Arginine is the signature residue of this site on the RNA 2',3'-cyclic phosphodiesterase from Marinobacter, recurring in both its strands and its loops. Facing it is a helical minibinder of 75 residues.

Target sequence: MRLFIGLELPAAIKTQVLATHMPLAHARWQTDEQLHLTLNFLGNVPDNDCAGIERLVQTFGLGHFNLTLTGAGHFRHRAIWLGAQPESPLRRLHERLTDALVPLGIGPDTRPFRPHVTVARLGKGAEATPYLEAWSHFRSAPFPVNRISLFASTPGAGGSRYDIIARSGS

Starting binder: SLDEDIQFLEEELEDLQQALAVVQRKLAASGGKSKKLKNTIQFLKEEIADVPEDIEEAKREKRRSSSSSSSSSSQ

Predicted complex (target, then binder):
């Protein structure tokens, strides 16, 4: 299975994000069900190894802090995203998860960690600039982070479908 | 940053390759006749062909940005 660990967003926050959708050529806007904030990519995990990762997530202890989605950016005009603040508690959570995953056979991820919520995927020749001009000052209501989730990604005609396999604290 | 861009594009390529494999299996299981699945396969193949060029362009740009910008052709 293709897995990642991340944050589910509250319904009210998703509503605020979806309200930023606008006419934009070549944009494939993320749906309510697709919105999330990734903490750790796990890649393709053999089915036999999934149960250990589920237990890690279910039993993972985390503190409590608030996030605000704020700022807009893009990855080379192929994705548009909203940022998240404060970054330091998210980075600490990412680092703790990275360390906890090593004994389960998931090697440390040395790639940069930029917490974000993807709002659109863009086709060839698209430009993110109109969205950034409209929404560079976007700021969501603050929301609590007190749970992490294990997501399974299933490809589909309209983009990936994400299923929750496990949640912390249950 | 160029590192974050490259990471995103490499993950996107991996996602597209897996999407293609899944949709191809789904088409085979359905008897090979679904126009929707065939159109999806074609879309995914075109994206898979395009994304590696974006990756290489970003990697070339990263290599240039790590050196002095002293081109004599700048005007």
């Amino acid at each position: 299975m293709r897995l990642f660990i991340g944050l589910e967003l509250p319904a009210a926050i998703k509503t605020q994000v979806l309200a930023t959708h606008m006419p934009l050529a070549h944009a494939r806007w993320q749906t309510d069900e697709q919105l999330h904030l990734t903490l750790n990519f796990l890649g393709n995990v053999p089915d036999n190894d999934c149960a250990g990762i589920e237990r890690l997530v279910q039993t993972f202890g985390l503190g409590h802090f608030n996030l605000t989605l704020t700022g807009a950016g893009h990855f080379r005009h192929r994705a548009i995203w909203l940022g998240a603040q404060p970054e330091s508690p998210l980075r600490r959570l990412h680092e703790r998860l990275t360390d906890a995953l090593v004994p389960l056979g998931i090697g440390p991820d040395t790639r940069p960690f930029r917490p974000h919520v993807t709002v659109a995927r863009l086709g060839k020749g698209a430009e993110a600039t109109p969205y950034l001009e409209a929404w560079s000052h976007f700021r969501s209501a603050p929301f609590p982070v007190n749970r992490i989730s294990l997501f399974a990604s299933t490809p589909g005609a309209g983009g990936s479908r994400y299923d929750i396999i496990a949640r912390s604290g249950s | 940053s160029l590192d974050e861009d490259i990471q995103f594009l490499e993950e996107e390529l991996e996602d597209l390759q897996q999407a293609l494999a899944v949709v191809q299996r789904k088409l085979a299981a359905s008897g090979g006749k679904s126009k929707k699945l065939k159109n999806t396969i074609q879309f995914l193949k075109e994206e898979i062909a395009d994304v590696p060029e974006d990756i290489e362009e970003a990697k070339r740009e990263k290599r240039r940005s790590s050196s002095s910008s002293s081109s004599s052709s700048s005007q």

All structures and binding effects here are model predictions, so experiments might show something different. Each trial alters the baseline, the best design so far. Swapped residues always belong to the binder, and the partners they touch belong to the target.

## Trial 1: Positions 5 and 47

Asp5, in the first helix, rests against Arg76, while Glu47, in the second, forms a salt bridge with Arg78. What follows from swapping aspartate 5 to leucine and glutamate 47 to glutamine?

Result: The variant is predicted to bind much worse, and the baseline stays. No reliable bound arrangement emerges. Both swaps remove negative charge beside arginines, which probably weakens attraction.

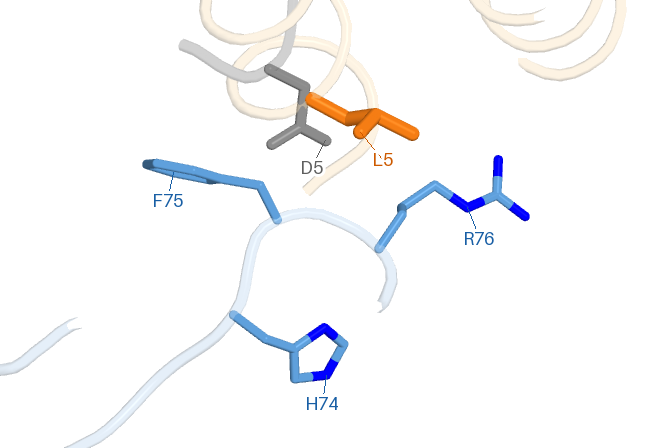
Aspartate 5 to leucine near His74, Phe75 and Arg76, with the old side chain gray, the new one orange and target residues blue. Dashes in these pictures mark polar contacts in a single prediction; a bond that most other predictions lack is treated as absent in the text.

## Trial 2: Positions 14 and 15

Glu14 and Asp15, in the first helix, both pair with Arg2. What if they trade places, glutamate 14 to aspartate and aspartate 15 to glutamate?

Result: The exchange is predicted to improve binding and becomes the baseline. Both still pair with Arg2, Glu15 also reaches Arg121, and the binder's Ala19 meets Gly156. Net charge is unchanged, so better placement of the acids is the likely reason.

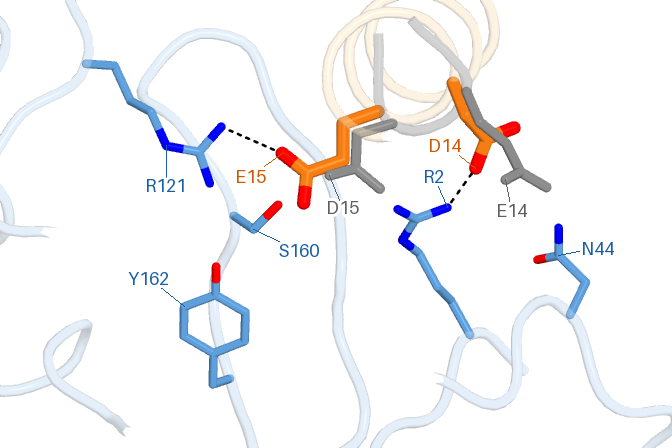
Glutamate 14 to aspartate and aspartate 15 to glutamate, near Arg2 and Arg121.

## Trial 3: Aromatics at 14 and 15

Asp14 pairs with Arg2, and Glu15 with Arg2 and Arg121. How does the binder fare with aspartate 14 to tyrosine and glutamate 15 to tryptophan?

Result: It is predicted to bind worse, so the acids stay. Both rings lie against Arg2, Tyr14 hydrogen-bonds to Asn44, and Trp15 touches Pro155. These contacts apparently cannot replace the salt bridges.

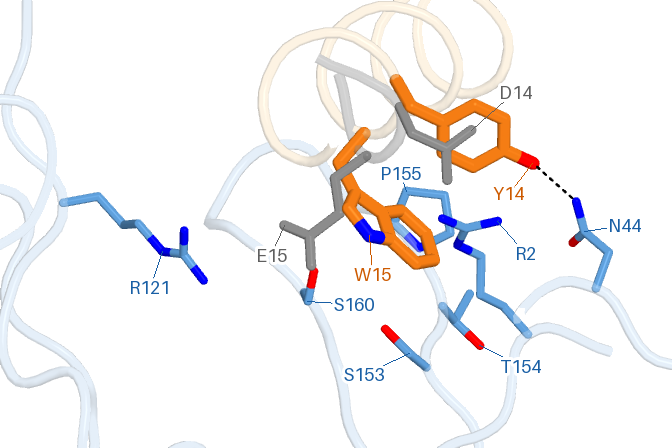
Aspartate 14 to tyrosine and glutamate 15 to tryptophan, near Arg2, Asn44 and Pro155.

## Trial 4: Positions 7 and 12

Along the first helix, Gln7 touches Arg111 and Glu12 pairs with Arg121. What comes of glutamine 7 to threonine and glutamate 12 to tyrosine?

Result: This design is predicted to bind much better, and both swaps enter the baseline. Thr7 still touches Arg111, while Tyr12 lies against Arg121 and hydrogen-bonds to Arg28. The binder's Glu11 gains contact with Arg2 and Phe41, and its Glu15 with Pro155. Tyrosine offers arginine both a flat ring and a hydroxyl, which may explain the gain, though neither swap is tested alone.

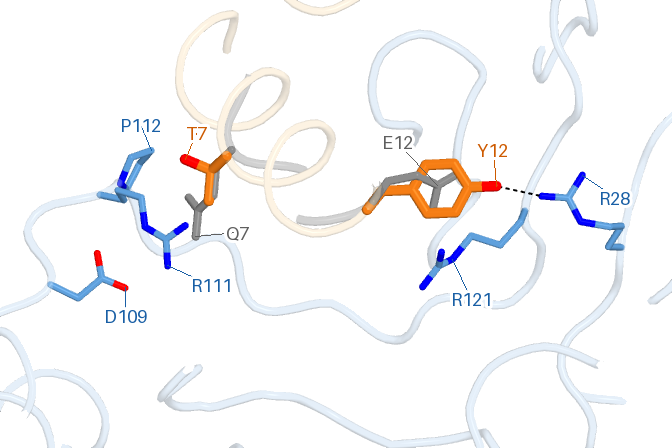
Glutamine 7 to threonine and glutamate 12 to tyrosine, near Arg28, Arg111 and Arg121.

## Trial 5: Positions 8, 39, 40 and 46

Phe8 nestles among Phe75, Arg78, Ala79 and Arg121. In the second helix, Thr40 touches Ala157, while Asn39 and Glu46 have no lasting partner. What do phenylalanine 8 to tyrosine, asparagine 39 to glycine, threonine 40 to aspartate and glutamate 46 to serine do together?

Result: They are predicted to improve binding, and all four carry forward. Tyr8 keeps the ring's contacts and adds a hydrogen bond to Arg121. Asp40 stays beside Ala157, joined by the binder's Leu44, while Gly39 and Ser46 remain unengaged. The new hydrogen bond plausibly helps, but its share is unknown.

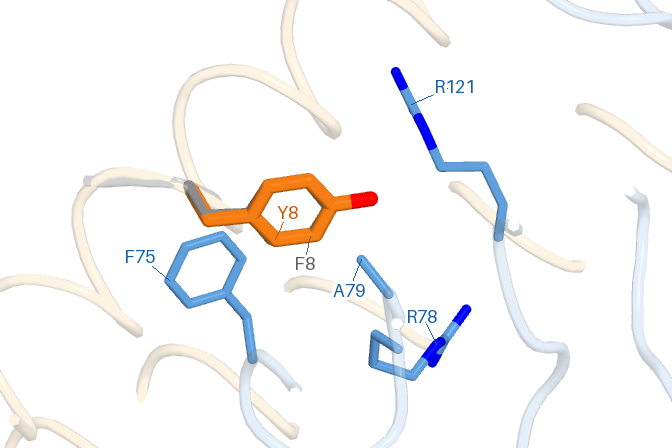
Phenylalanine 8 to tyrosine, among Phe75, Arg78, Ala79 and Arg121.

## Trial 6: Positions 7, 22, 57 and 61

Thr7 touches Arg111, Val22 grazes Pro155, and Glu57 and Glu61 in the second helix pair with Arg76. What happens with threonine 7 to asparagine, valine 22 to alanine, glutamate 57 to asparagine and glutamate 61 to aspartate?

Result: Predicted binding is about the same, and the baseline stands. Asn7 and Ala22 keep their predecessors' partners. Asn57 only brushes Arg76, but Asp61 retains its salt bridge, which may be enough there.

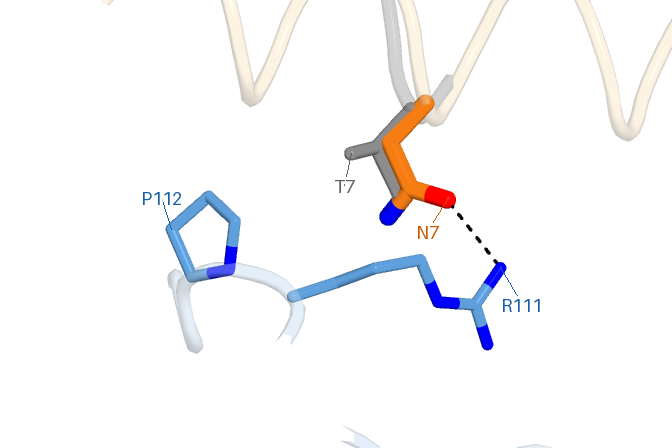
Threonine 7 to asparagine, beside Arg111 and Pro112.

## Trial 7: Positions 11 and 18

Glu11 pairs with Arg111, touches Phe41 and shares a backbone hydrogen bond with Arg2. Further along the helix, Gln18 rests against Pro155. What is the effect of glutamate 11 to tyrosine and glutamine 18 to valine?

Result: The variant is predicted to bind about as well, and is not adopted. Tyr11 keeps only Phe41, and Val18 still meets Pro155. Contact between aromatic rings may offset the lost polar bonds.

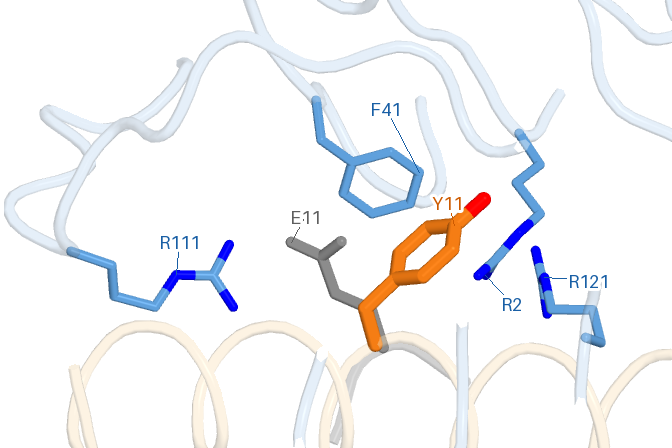
Glutamate 11 to tyrosine, near Arg2, Phe41 and Arg111.

## Trial 8: Positions 18 and 49

Gln18 touches Pro155, whereas Ala49 in the second helix has no regular partner. Where do glutamine 18 to valine and alanine 49 to lysine lead?

Result: Predicted binding hardly moves, and neither swap is kept. Val18 stays against Pro155. Lys49 makes no lasting contact, which probably explains why its positive charge is tolerated.

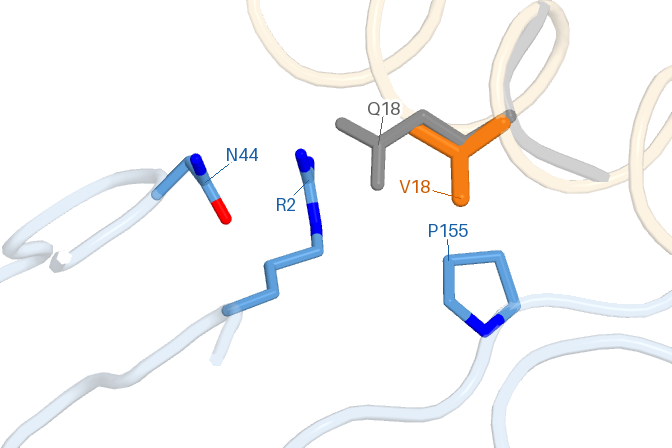
Glutamine 18 to valine, near Arg2, Asn44 and Pro155.

## Trial 9: Positions 4, 8, 12 and 40

Glu4 touches Pro112 and pairs with Arg114. Tyr8 lies among Phe75, Arg78, Ala79 and Arg121, Tyr12 spans Arg28 and Arg121, and Asp40 meets Ala157. What about glutamate 4 to glutamine, tyrosine 8 to serine, tyrosine 12 to asparagine and aspartate 40 to phenylalanine?

Result: The set is predicted to impair binding severely and is dropped. The binder no longer has a dependable placement on the target. Losing both rings around Arg121 is a likely cause, although two acids disappear as well.

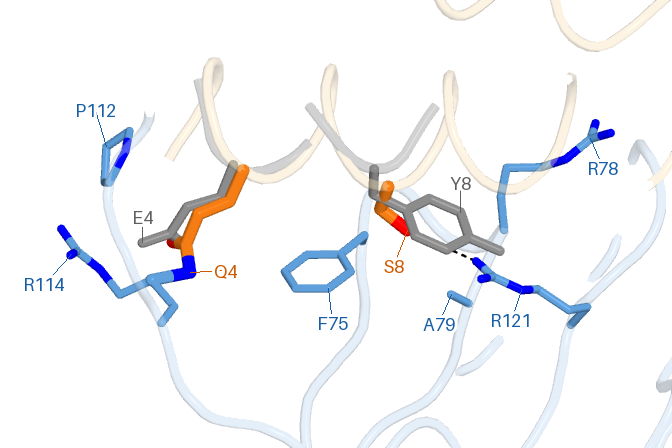
Tyrosine 8 to serine and glutamate 4 to glutamine, near Phe75, Arg114 and Arg121.

## Trial 10: Along the second helix

Leu44 touches Ala157, Glu47 pairs with Arg78, Glu57 pairs with Arg76, and Ala58 sits against that same arginine. What follows from leucine 44 to valine, glutamate 47 to methionine, glutamate 57 to tyrosine and alanine 58 to tryptophan?

Result: This variant is predicted to bind much worse, leaving the baseline in place. Val44 and Trp58 keep their partners, but Tyr57 loses Arg76. Met47 trades its salt bridge for a backbone hydrogen bond to Arg78 and contact with Arg121, Leu122 and Gly123. The binder's Tyr12 loses its bond to Arg28, and its Glu11 nears the like-charged Asp109. Lost charge and added bulk may together unsettle the fit.

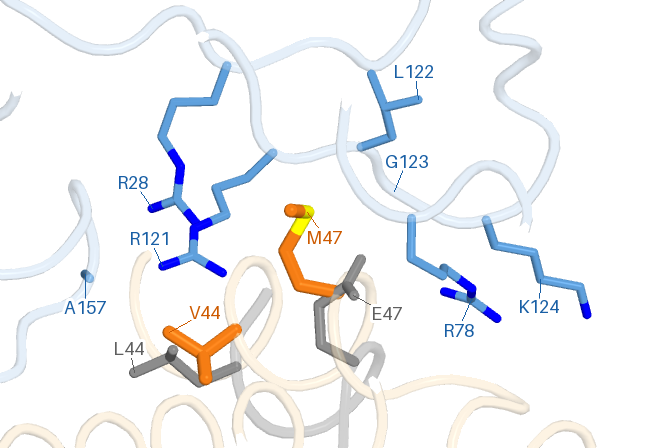
Glutamate 47 to methionine and leucine 44 to valine, near Arg78, Arg121 and Ala157.

## Trial 11: Positions 3 and 18

Asp3, early in the first helix, touches Pro112, and Gln18 touches Pro155. How do aspartate 3 to alanine and glutamine 18 to valine fare?

Result: Binding is predicted to be essentially unchanged, so the baseline holds. Both proline contacts persist, presumably because they need no polar group. The binder's Asp50 loses its salt bridge to Lys124 without evident cost.

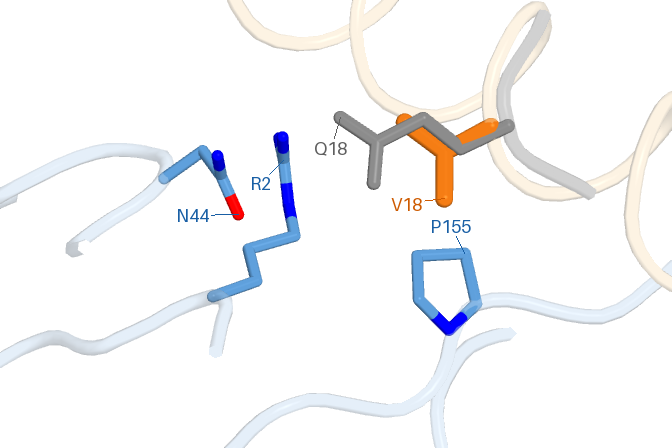
Glutamine 18 to valine, with Pro155, Arg2 and Asn44.

## Trial 12: Positions 11 and 22

Glu11 engages Arg2, Phe41 and Arg111, while Val22 only skims Pro155. What do glutamate 11 to tyrosine and valine 22 to isoleucine bring?

Result: The pair is predicted to leave binding much as it was, and is set aside. Tyr11 again keeps only Phe41. Ile22 settles against Pro155, and the binder's Gln18 hydrogen-bonds to Asn44. With alanine also tolerated, size at position 22 seems to matter little.

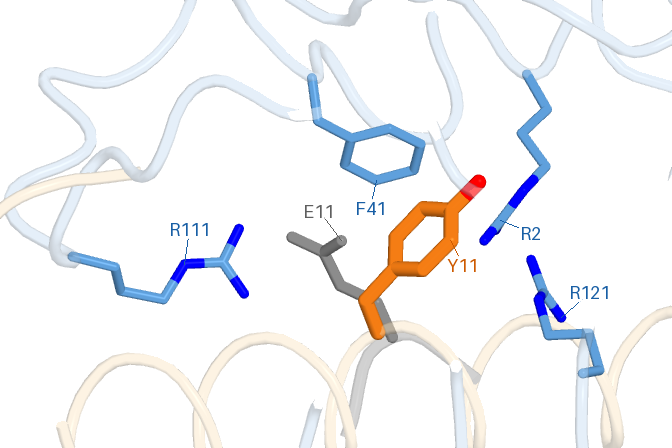
Glutamate 11 to tyrosine, with Phe41, Arg2 and Arg111.

## Trial 13: Returning to 7 and 12

Thr7 touches Arg111, and Tyr12 lies against Arg121 while bonding to Arg28. What happens with threonine 7 to glutamine and tyrosine 12 to glutamate?

Result: Restoring these starting residues is predicted to impair binding, so the baseline remains. Gln7 still touches Arg111, but Glu12 pairs with Arg78 in place of the tyrosine's partners. Since position 7 keeps its contact in each form, the lost tyrosine is the likelier cause.

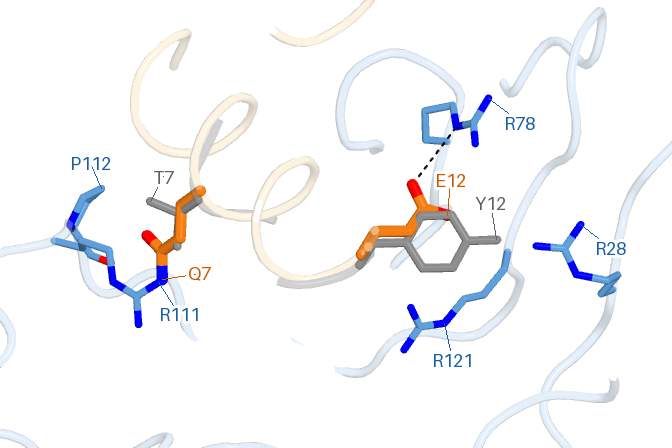
Tyrosine 12 to glutamate and threonine 7 to glutamine, near Arg28, Arg78, Arg111 and Arg121.

## Trial 14: Positions 49 and 58

Ala49 has no lasting partner, and Ala58 touches Arg76. What comes of alanine 49 to lysine and alanine 58 to threonine?

Result: The variant is predicted to bind no better or worse, and is not kept. Lys49 stays unengaged. Thr58 adds a hydrogen bond to Arg76, which the binder's Leu9 now also touches. The contacts do not explain the lack of gain.

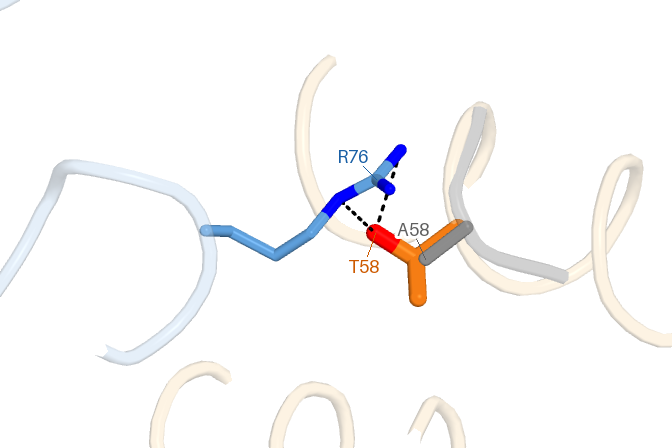
Alanine 58 to threonine, beside Arg76.

## Trial 15: Positions 8 and 19

Tyr8 touches Phe75, Arg78 and Ala79 and hydrogen-bonds to Arg121, while Ala19 sits against Pro155 and Gly156. What is the effect of tyrosine 8 to glutamate and alanine 19 to isoleucine?

Result: The design is predicted to bind much worse and is discarded. Glu8 retains only Phe75, and Ile19 meets Pro155 and Gly159. The binder's Asp40 and Leu44 lose Ala157, and its Glu15 loses Pro155. An acid probably cannot fill the ring's space, and isoleucine may crowd the loop.

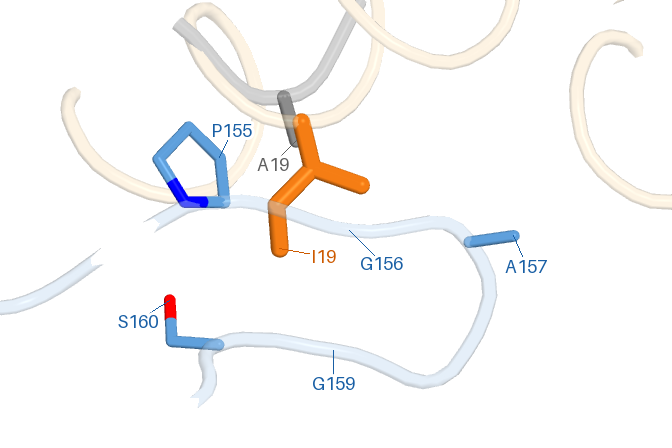
Alanine 19 to isoleucine, near Pro155, Gly156, Ala157 and Gly159.

## What this target wants

The best design comes from trial 5 and carries the swaps of trials 2, 4 and 5. It is predicted to bind much better than the start.

Final binder: SLDEDITYLEEYLDELQQALAVVQRKLAASGGKSKKLKGDIQFLKSEIADVPEDIEEAKREKRRSSSSSSSSSSQ

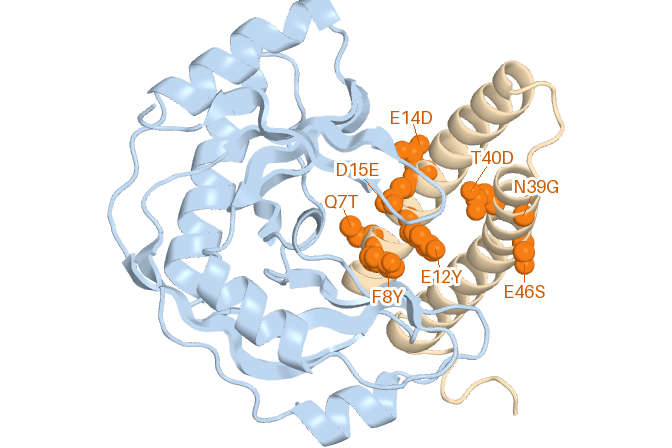
The whole final complex, with the target pale blue, the binder pale orange and side chains that differ from the start as orange spheres.

The predictions favor an aromatic center surrounded by acids. The binder's Tyr8 and Tyr12 both lie against the target's Arg121, with Tyr8 also meeting Phe75 and Tyr12 bonding to Arg28. Around them, the favored design pairs binder Asp14 with target Arg2, Glu15 with Arg121, Glu4 with Arg114, Glu47 and Asp54 with Arg78, and Glu57 and Glu61 with Arg76. Binder positions 3, 7, 11, 18, 22 and 49 tolerate the alternatives tried.

The predictions argue against removing the rings at binder positions 8 and 12, replacing the acids at 14 and 15 with aromatics, or neutralizing Glu47. Large hydrophobic side chains at 19 and 58 also call for caution. Because every swap comes with others, these preferences for individual positions remain inferences.